Varying a helical minibinder against adenosylmethionine decarboxylase

The starting design is a 65-residue minibinder that lays two helices across a surface of adenosylmethionine decarboxylase made mostly of beta strands. All the structures and effects on binding described here are computed predictions, and none comes from an experiment.

The target sequence is: MNTSGIQSIAVKVSGSNSALLDDADGLQKLMRDIAEAAGLHHLESVTHQFSPQGISAALLLSESHIAIHTWPESGVAYIAMTTCKMLDDDKLQQIKELAAQLLGAKNIIMKEMTL

The starting binder is: SNNELNKSISILEQHAEGDIEYIPQLAREALAAGDESEAELAKVFAQLEEIRELVEEVVEELRAN

Modelled complex:
């Protein structure tokens, strides 16, 4: 059995504060905090800000990436992470808590796939 | 405003489709190499379907507003 597979994590956040979802620096900090919780090292980041609001951003990691898409007008965000370093349940719960706290989420759903 | 919303939804859909297409190819290669079983791959595809459904839920919520 191969222990160095791929894990994909998808997170939907809803009921979030609109100002937090339009804060590009805060979103990049969230992605860096997620990377740190996962024990991954970031390399590069990109951000695209939509008019009048909303952000698509990504953080490139040495062995994976994190992306976030936000819609402040709807209070919704979507976070995706693909990694070669398998995260245990404690790490997954920590990531959910980071997202919920930083984005002020009323509801958060996480799905995962492990190959 | 609606144009930018549609563009951001399209970006999400393209991102999700890229992730979803890539992993099934890796899974099929693992099966062919003998690294995974058919049962293990069925679990992977079920998990990917759950992720696809979550993306659809996001899109539906955005279009309802």
């Amino acid at each position: 059995m191969n222990t160095s597979g791929i894990q994909s994590i998808a997170v939907k956040v809803s009921g979030s504060n609109s100002a937090l979802l339009d804060d590009a620096d805060g979103l990049q900090k969230l992605m860096r905090d997620i990377a740190e919780a996962a024990g991954l090292h970031h390399l590069e980041s990109v951000t695209h800000q939509f008019s009048p609001q909303g952000i698509s951003a990504a953080l490139l990691l040495s062995e994976s990436h994190i992306a976030i898409h936000t819609w402040p007008e709807s209070g919704v965000a979507y976070i995706a992470m693909t990694t070669c370093k398998m995260l245990d349940d404690d790490k997954l719960q920590q990531i959910k808590e980071l997202a919920a706290q930083l984005l002020g989420a009323k509801n958060i759903i996480m799905k995962e796939m492990t190959l | 405003s609606n144009n930018e919303l549609n563009k951001s939804i399209s970006i999400l859909e393209q991102h999700a489709e890229g992730d979803i297409e890539y992993i099934p190819q890796l899974a099929r290669e693992a099966l062919a190499a003998g690294d995974e079983s058919e049962a293990e791959l069925a679990k992977v595809f079920a998990q990917l379907e759950e992720i696809r459904e979550l993306v659809e839920e996001v899109v539906e919520e955005l279009r309802a507003n």

On the binder's first helix, Ser8, Ile11 and Leu12 cover an aromatic patch formed by the target's Phe50, Trp71 and Tyr78. The second helix runs from target Met113 and Leu115, past Ala10, to Lys12, which forms salt bridges with the binder's Glu57 and Glu61. Each step mutates the baseline, meaning the best binder so far, and is judged against it.

What does Gln47Ile/Glu57Ala do? The pair is far inferior by the score. In the baseline, Gln47 rests on target Met113 and hydrogen bonds to the backbone of Thr114, while Glu57 pairs with target Lys12. The new side chains can make neither polar interaction, and the variant has no reliable predicted placement. Either loss could be responsible.

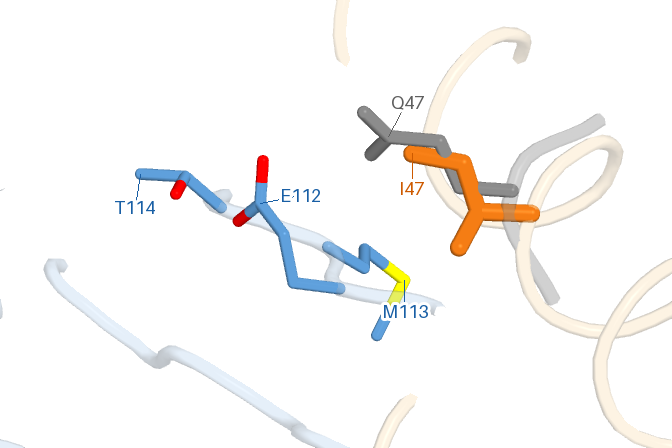
Gln47Ile beside target Glu112, Met113 and Thr114, with the old side chain in gray, the new one in orange and target residues in blue. Only one of the repeated predictions is pictured each time, with dashes for its possible hydrogen bonds; the text follows the consensus of the predictions, so the two can differ.

How does Glu50Lys fare? By the score, it is much inferior. Glu50 only grazes target Lys111, yet with lysine here the model cannot place the binder with confidence. Setting one positive charge beside another is a plausible cause, since charges act on each other without close packing.

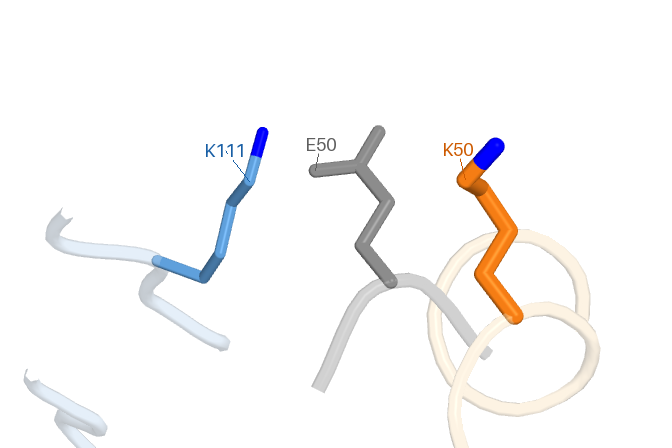
Glu50Lys, overlaid on the baseline's pose, near target Lys111.

What about Glu57Arg? This variant is inferior by a wide margin. The salt bridge from Glu57 to target Lys12 needs a negative partner, and arginine offers a positive one. No dependable pose emerges, probably because an attraction has become a repulsion.

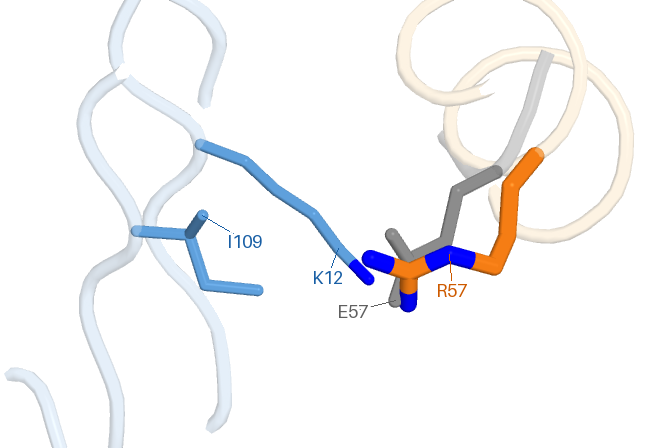
Glu57Arg, superimposed on the baseline's pose, with target Lys12 and Ile109.

What happens with Val58Ala? The score marks it as far inferior. Val58 sits against target Lys12 and Trp71, whereas the alanine variant's position is uncertain. A lone methyl group likely leaves too much space between the lysine's hydrocarbon stem and the tryptophan ring.

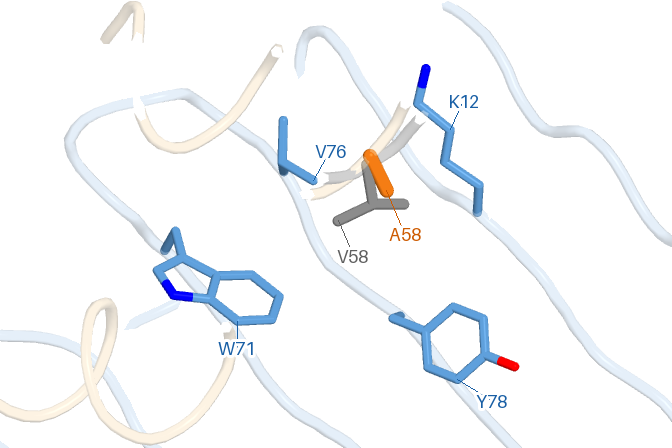
Val58Ala, laid onto the baseline's pose, among target Lys12, Trp71, Val76 and Tyr78.

Where does Leu26Trp land? It is about level with the baseline by the score and is not kept. Leu26 touches target Ile6, and tryptophan retains that contact while reaching Met1 and Leu115. Binder Glu50 also settles against target Lys111. There seems to be room for a large ring here, but the added contacts bring no clear advantage.

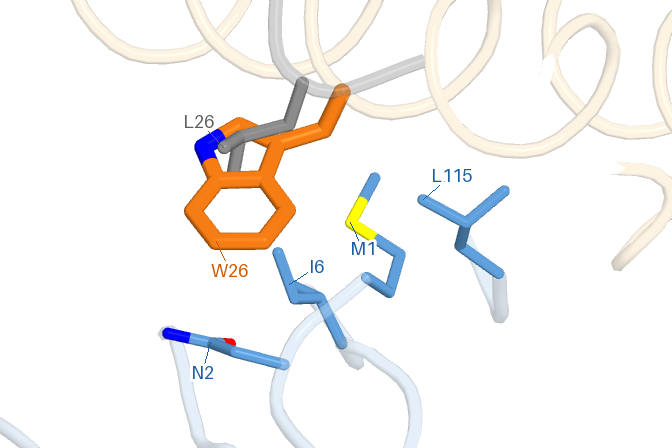
Leu26Trp with target Met1, Asn2, Ile6 and Leu115.

And Leu62Met? It proves greatly inferior by the score. Leu62 leans on target Trp71 near the end of the second helix, and the methionine variant finds no convincing fit. Both side chains are hydrophobic, so a preference for a branched, less flexible shape is possible, though the contacts hardly explain so large an effect.

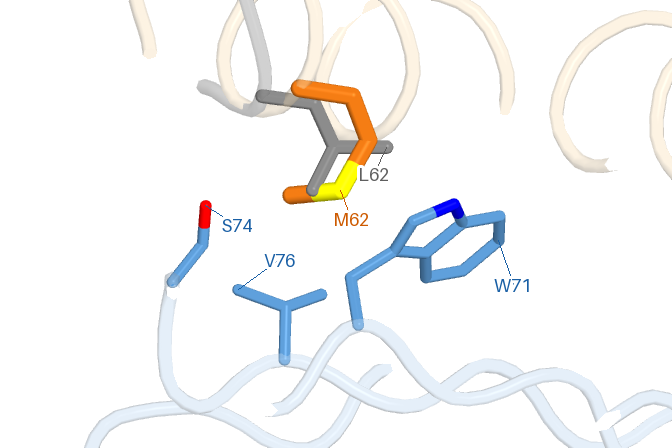
Leu62Met next to target Trp71, Ser74 and Val76.

What comes of Val58Lys? The result is far inferior to the baseline. Valine's nonpolar contact with target Lys12 and Trp71 is traded for a long, charged side chain, and the binder's placement becomes unreliable. Lysine would presumably be costly to bury, especially beside another lysine.

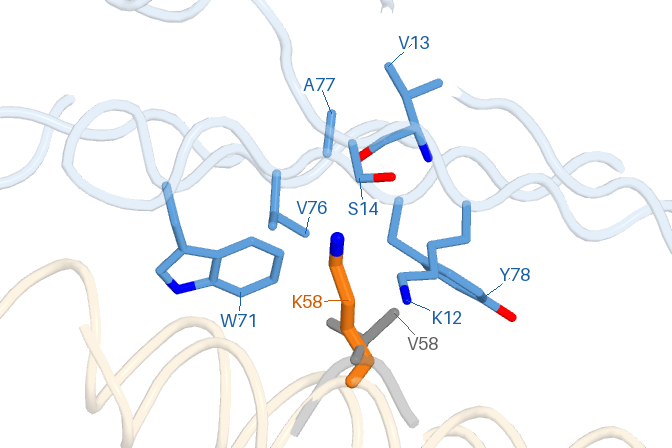
Val58Lys, overlaid on the baseline's pose, with target residues including Lys12, Trp71, Val76 and Tyr78.

How do the two mutations in Glu4Leu/Ile51Phe perform? Together they are much inferior by the score. Glu4 hydrogen bonds to the backbone of target Ser51, and Ile51 lies over target Ala10. Leucine cannot supply that bond, and phenylalanine may be too bulky where helix meets sheet. With no trustworthy pose, and two changes at once, the cause stays open.

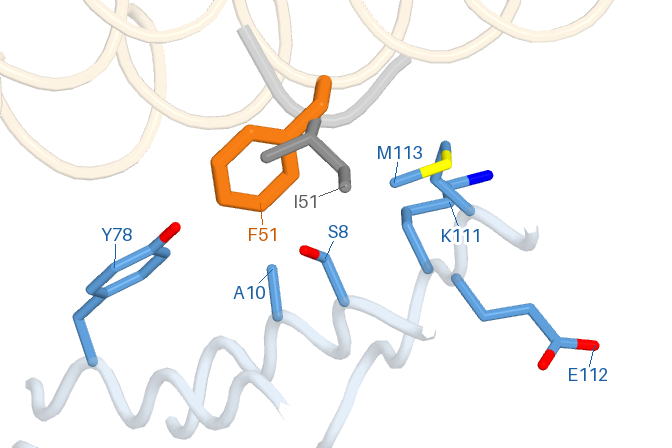
Ile51Phe, set onto the baseline's pose, near target Ser8, Ala10, Tyr78 and Met113.

What if the pair is Glu4Leu/Ser8Ala? This too is far inferior, and the model leaves its placement in doubt. Ser8 normally nestles against target Phe50 and Trp71 and hydrogen bonds to the latter. The pair removes both that hydroxyl and the group that bonds to target Ser51, which may loosen the start of the first helix. Glu4Leu is never tested alone, so its share is unknown.

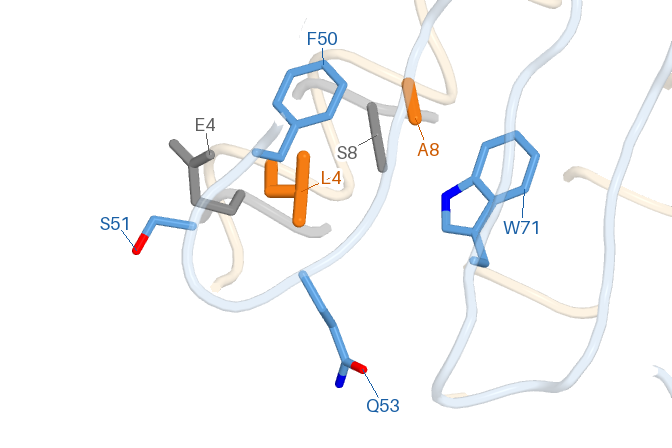
Ser8Ala and Glu4Leu with target Phe50, Ser51, Gln53 and Trp71.

What is the effect of Leu5Pro? By the score it is plainly inferior. Leu5 makes only glancing contact with target Trp71 and Glu73, but the proline variant has no well-defined position. Proline lacks the backbone hydrogen used in helical bonding, so it may disturb the turn that presents the binder's Glu4 and Ser8.

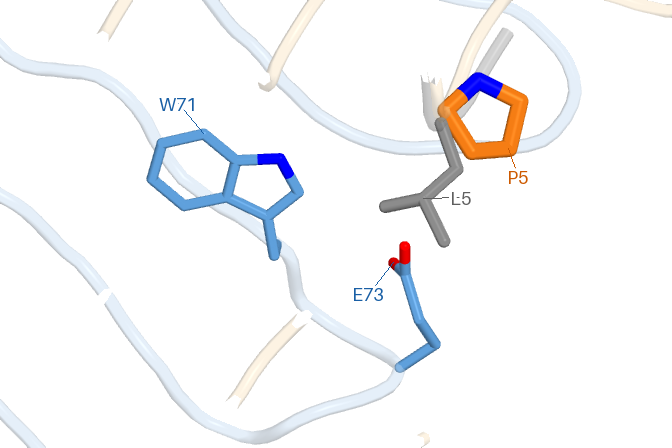
Leu5Pro near target Trp71 and Glu73.

How does Glu61Val compare? It comes out heavily inferior by the score. Glu61 forms a salt bridge with target Lys12 and touches Val76, while the valine variant cannot be placed reliably. Losing the charge pair may matter in this particular baseline, and valine's modest tendency to form helices could add to the cost.

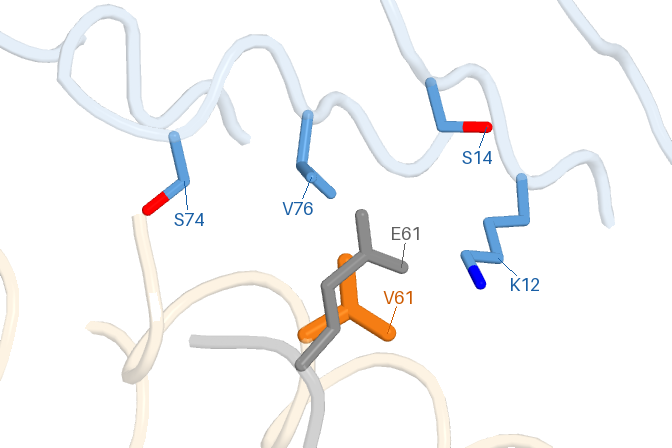
Glu61Val, superimposed on the baseline's pose, with target Lys12, Ser14, Ser74 and Val76.

What follows from Leu12Arg? The variant is far inferior. Leu12 fits against the rings of target Trp71 and Tyr78, and arginine yields no credible pose. The likely problem is a long, charged group in a spot suited to compact hydrophobic packing.

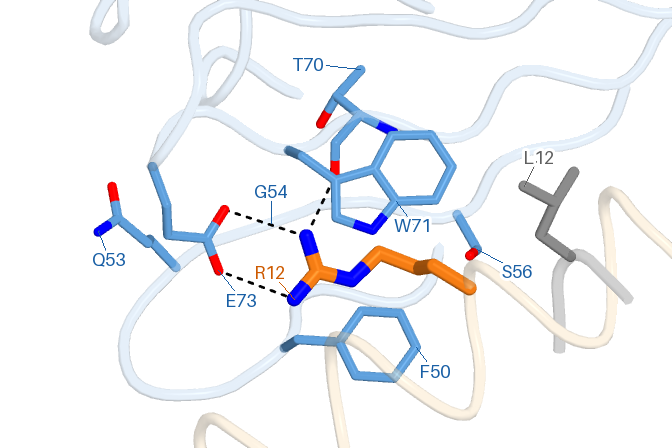
Leu12Arg among target residues including Phe50, Ser56, Trp71 and Glu73.

Does Ile23Val change anything? It is superior by the score and becomes the baseline. Valine, one carbon smaller, touches target Met113 just as isoleucine does. Around it, binder Leu26 takes over from Ala27 against target Leu115, Gln47 reaches target Glu112, and Glu50 meets target Lys111. The smaller side chain may let the helices settle differently on this strand.

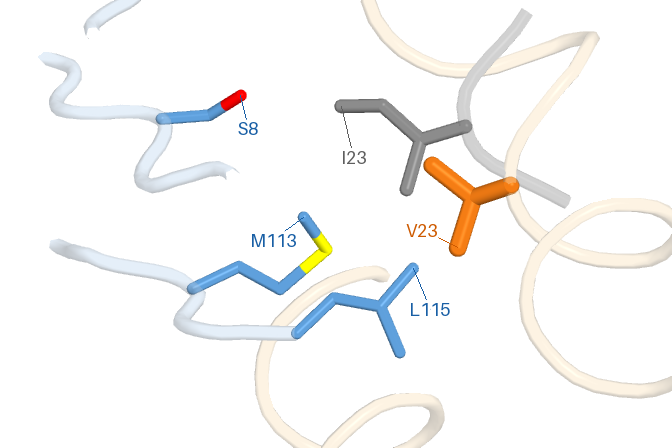
Ile23Val with target Ser8, Met113 and Leu115.

What does Leu48Gly bring? The score rates it superior, so it is carried forward with Val23. Leu48 presses on target Met113, which glycine scarcely reaches. Meanwhile, the binder's Tyr22, Val23 and Pro24 gain contacts with target Thr82, Ile6 and Met113 respectively, while those from Lys7 to target Phe50, Leu26 to Leu115 and Glu50 to Lys111 drop away. Glycine usually destabilizes a helix, but removing bulk here may let the first helix approach the sheet.

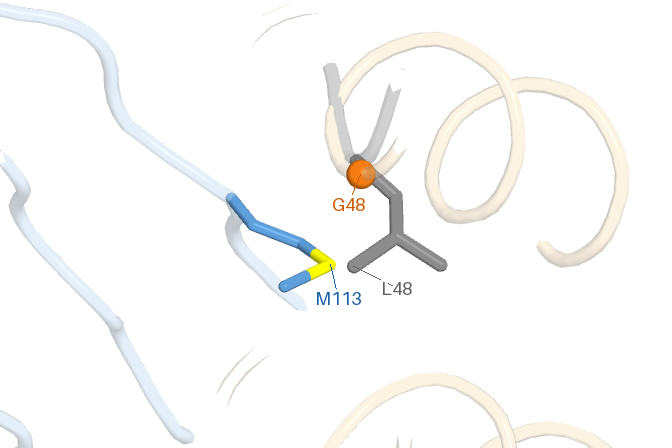
Leu48Gly beside target Met113.

How does Asp35Val/Gln47Phe turn out? It is far inferior by the score. Loop position 35 has no lasting target contact before or after. Phe47 keeps glutamine's contacts with target Glu112 and Met113 and adds Ser8 and Lys111, but gives up the hydrogen bond to Thr114. The contacts just gained by binder residues 22 to 24 also disappear. The ring may prop the first helix away, although an effect of Asp35Val on the loop cannot be excluded.

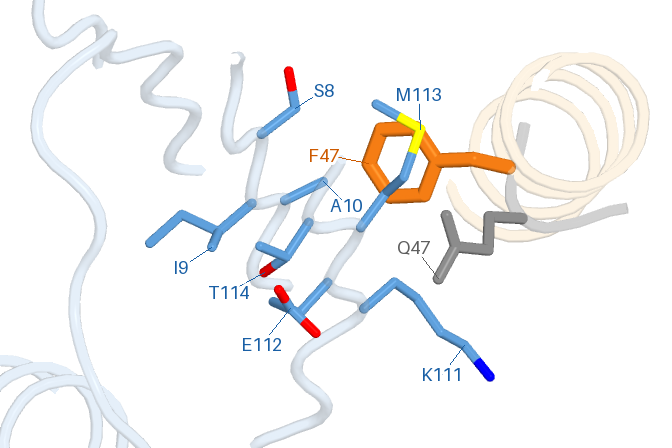
Gln47Phe with target Ser8 to Ala10 and Lys111 to Thr114.

What about Glu36Trp, in the same loop? This step is also much inferior. Both side chains lie against target Leu115, but with tryptophan the binder's Tyr22, Val23 and Ala27 lose touch with target Thr82, Ile6 and Leu115 respectively. Glu50 regains target Lys111, apparently too little to offset a ring that may crowd out the first helix.

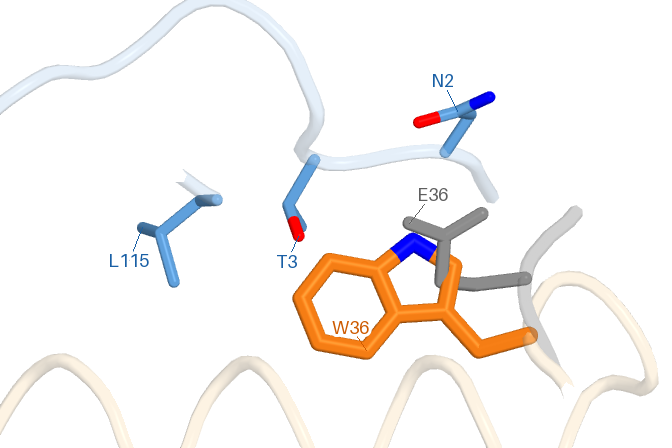
Glu36Trp near target Asn2, Thr3 and Leu115.

Where does Pro24Glu/Leu62Val stand? It is superior by the score, and both mutations join the baseline. Glu24 only brushes target Met113, where proline rested, while Val62 keeps leucine's contact with target Trp71 and adds Val76. Binder His15 gains a hydrogen bond to target His65, Ile20 meets Met113, and Val58 meets Trp71. In exchange, binder Lys43 loses a bond to the backbone of target Thr114, and Val44 leaves Met113. Removing a proline may relax the first helix, and valine may fit its site better, but neither mutation is tested separately.

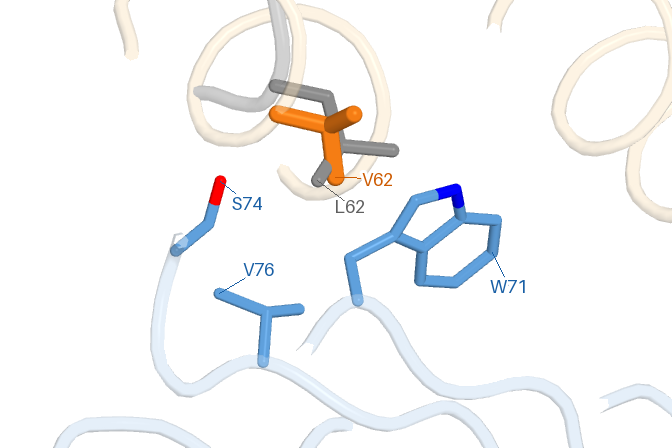
Leu62Val with target Trp71, Ser74 and Val76.

What happens with Leu5Tyr/Val58Tyr? By the score, the pair is inferior. Tyr5 reaches further than leucine, touching target Pro52 and Trp71 and hydrogen bonding to Glu73. Tyr58 stays on target Lys12 but exchanges Trp71 for Val76, Ala77 and Tyr78. Despite further gains along the first helix, binder Ser8 loses its hydrogen bond to target Trp71, Leu12 leaves that ring, and Glu57 loses its salt bridge. The displaced interactions seem to be worth more than the new ones.

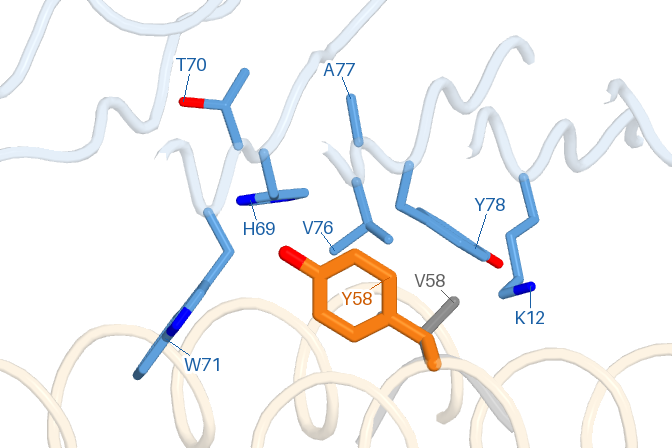
Val58Tyr among target residues including Lys12, Trp71, Val76 and Tyr78.

How does Glu61Ile do? It is roughly equal by the score, and the baseline stays as it is. Isoleucine keeps the contact with target Val76 but gives up the salt bridge to Lys12, and binder Val62 slips off Val76. That bridge therefore looks dispensable here. The contrast with Glu61Val could reflect isoleucine's larger surface or the changed baseline, and the contacts do not settle which.

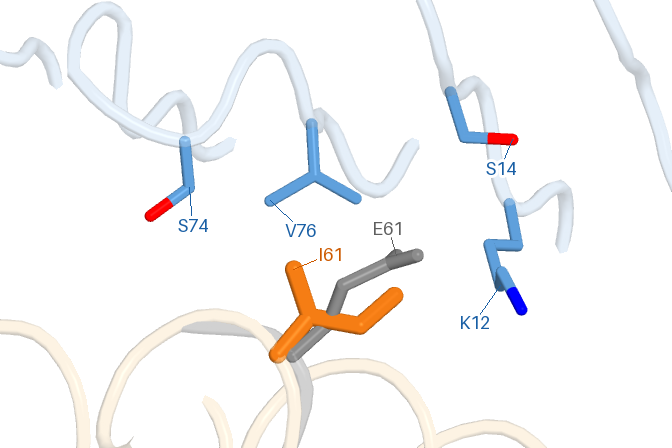
Glu61Ile beside target Lys12, Ser14, Ser74 and Val76.

The best design overall carries Ile23Val/Pro24Glu/Leu48Gly/Leu62Val. It is far superior to the start by the score, and its interface is predicted with confidence.

Its sequence is: SNNELNKSISILEQHAEGDIEYVEQLAREALAAGDESEAELAKVFAQGEEIRELVEEVVEEVRAN

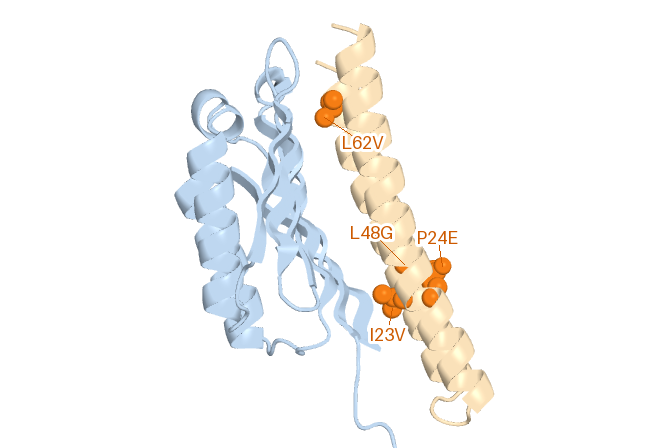
The whole final complex, with the target in pale blue, the binder in pale orange and the side chains that differ from the start as orange spheres.

Against this target, the predictions favor compact, branched hydrophobic side chains around Trp71: leucine at binder position 12, valine at 58, and valine or leucine at 62. Positive charge at 12 or 58, alanine at 58 and methionine at 62 all fare badly. Ile51 and Leu54 extend the nonpolar face over target Ala10.

They also favor acidic residues facing the target's lysines, with Glu57 at Lys12 and Glu50 near Lys111, and reversing either charge is costly. Position 61 accepts glutamate or, in the final setting, isoleucine. The best design retains hydrogen bonds from Glu4, Ser8, His15 and Gln47 to target Ser51, Trp71, His65 and His69, and Thr114, although no step isolates their individual worth.

Near target Met113, the predictions prefer less bulk, with valine at binder position 23 and glycine at 48. Large aromatic replacements are best avoided: tryptophan is merely tolerated at 26 and harmful at 36, and the pairs that put rings at 47, 51, or 5 and 58 are all inferior. The favored binder keeps its polar partners and uses side chains small enough for both helices to lie against the sheet.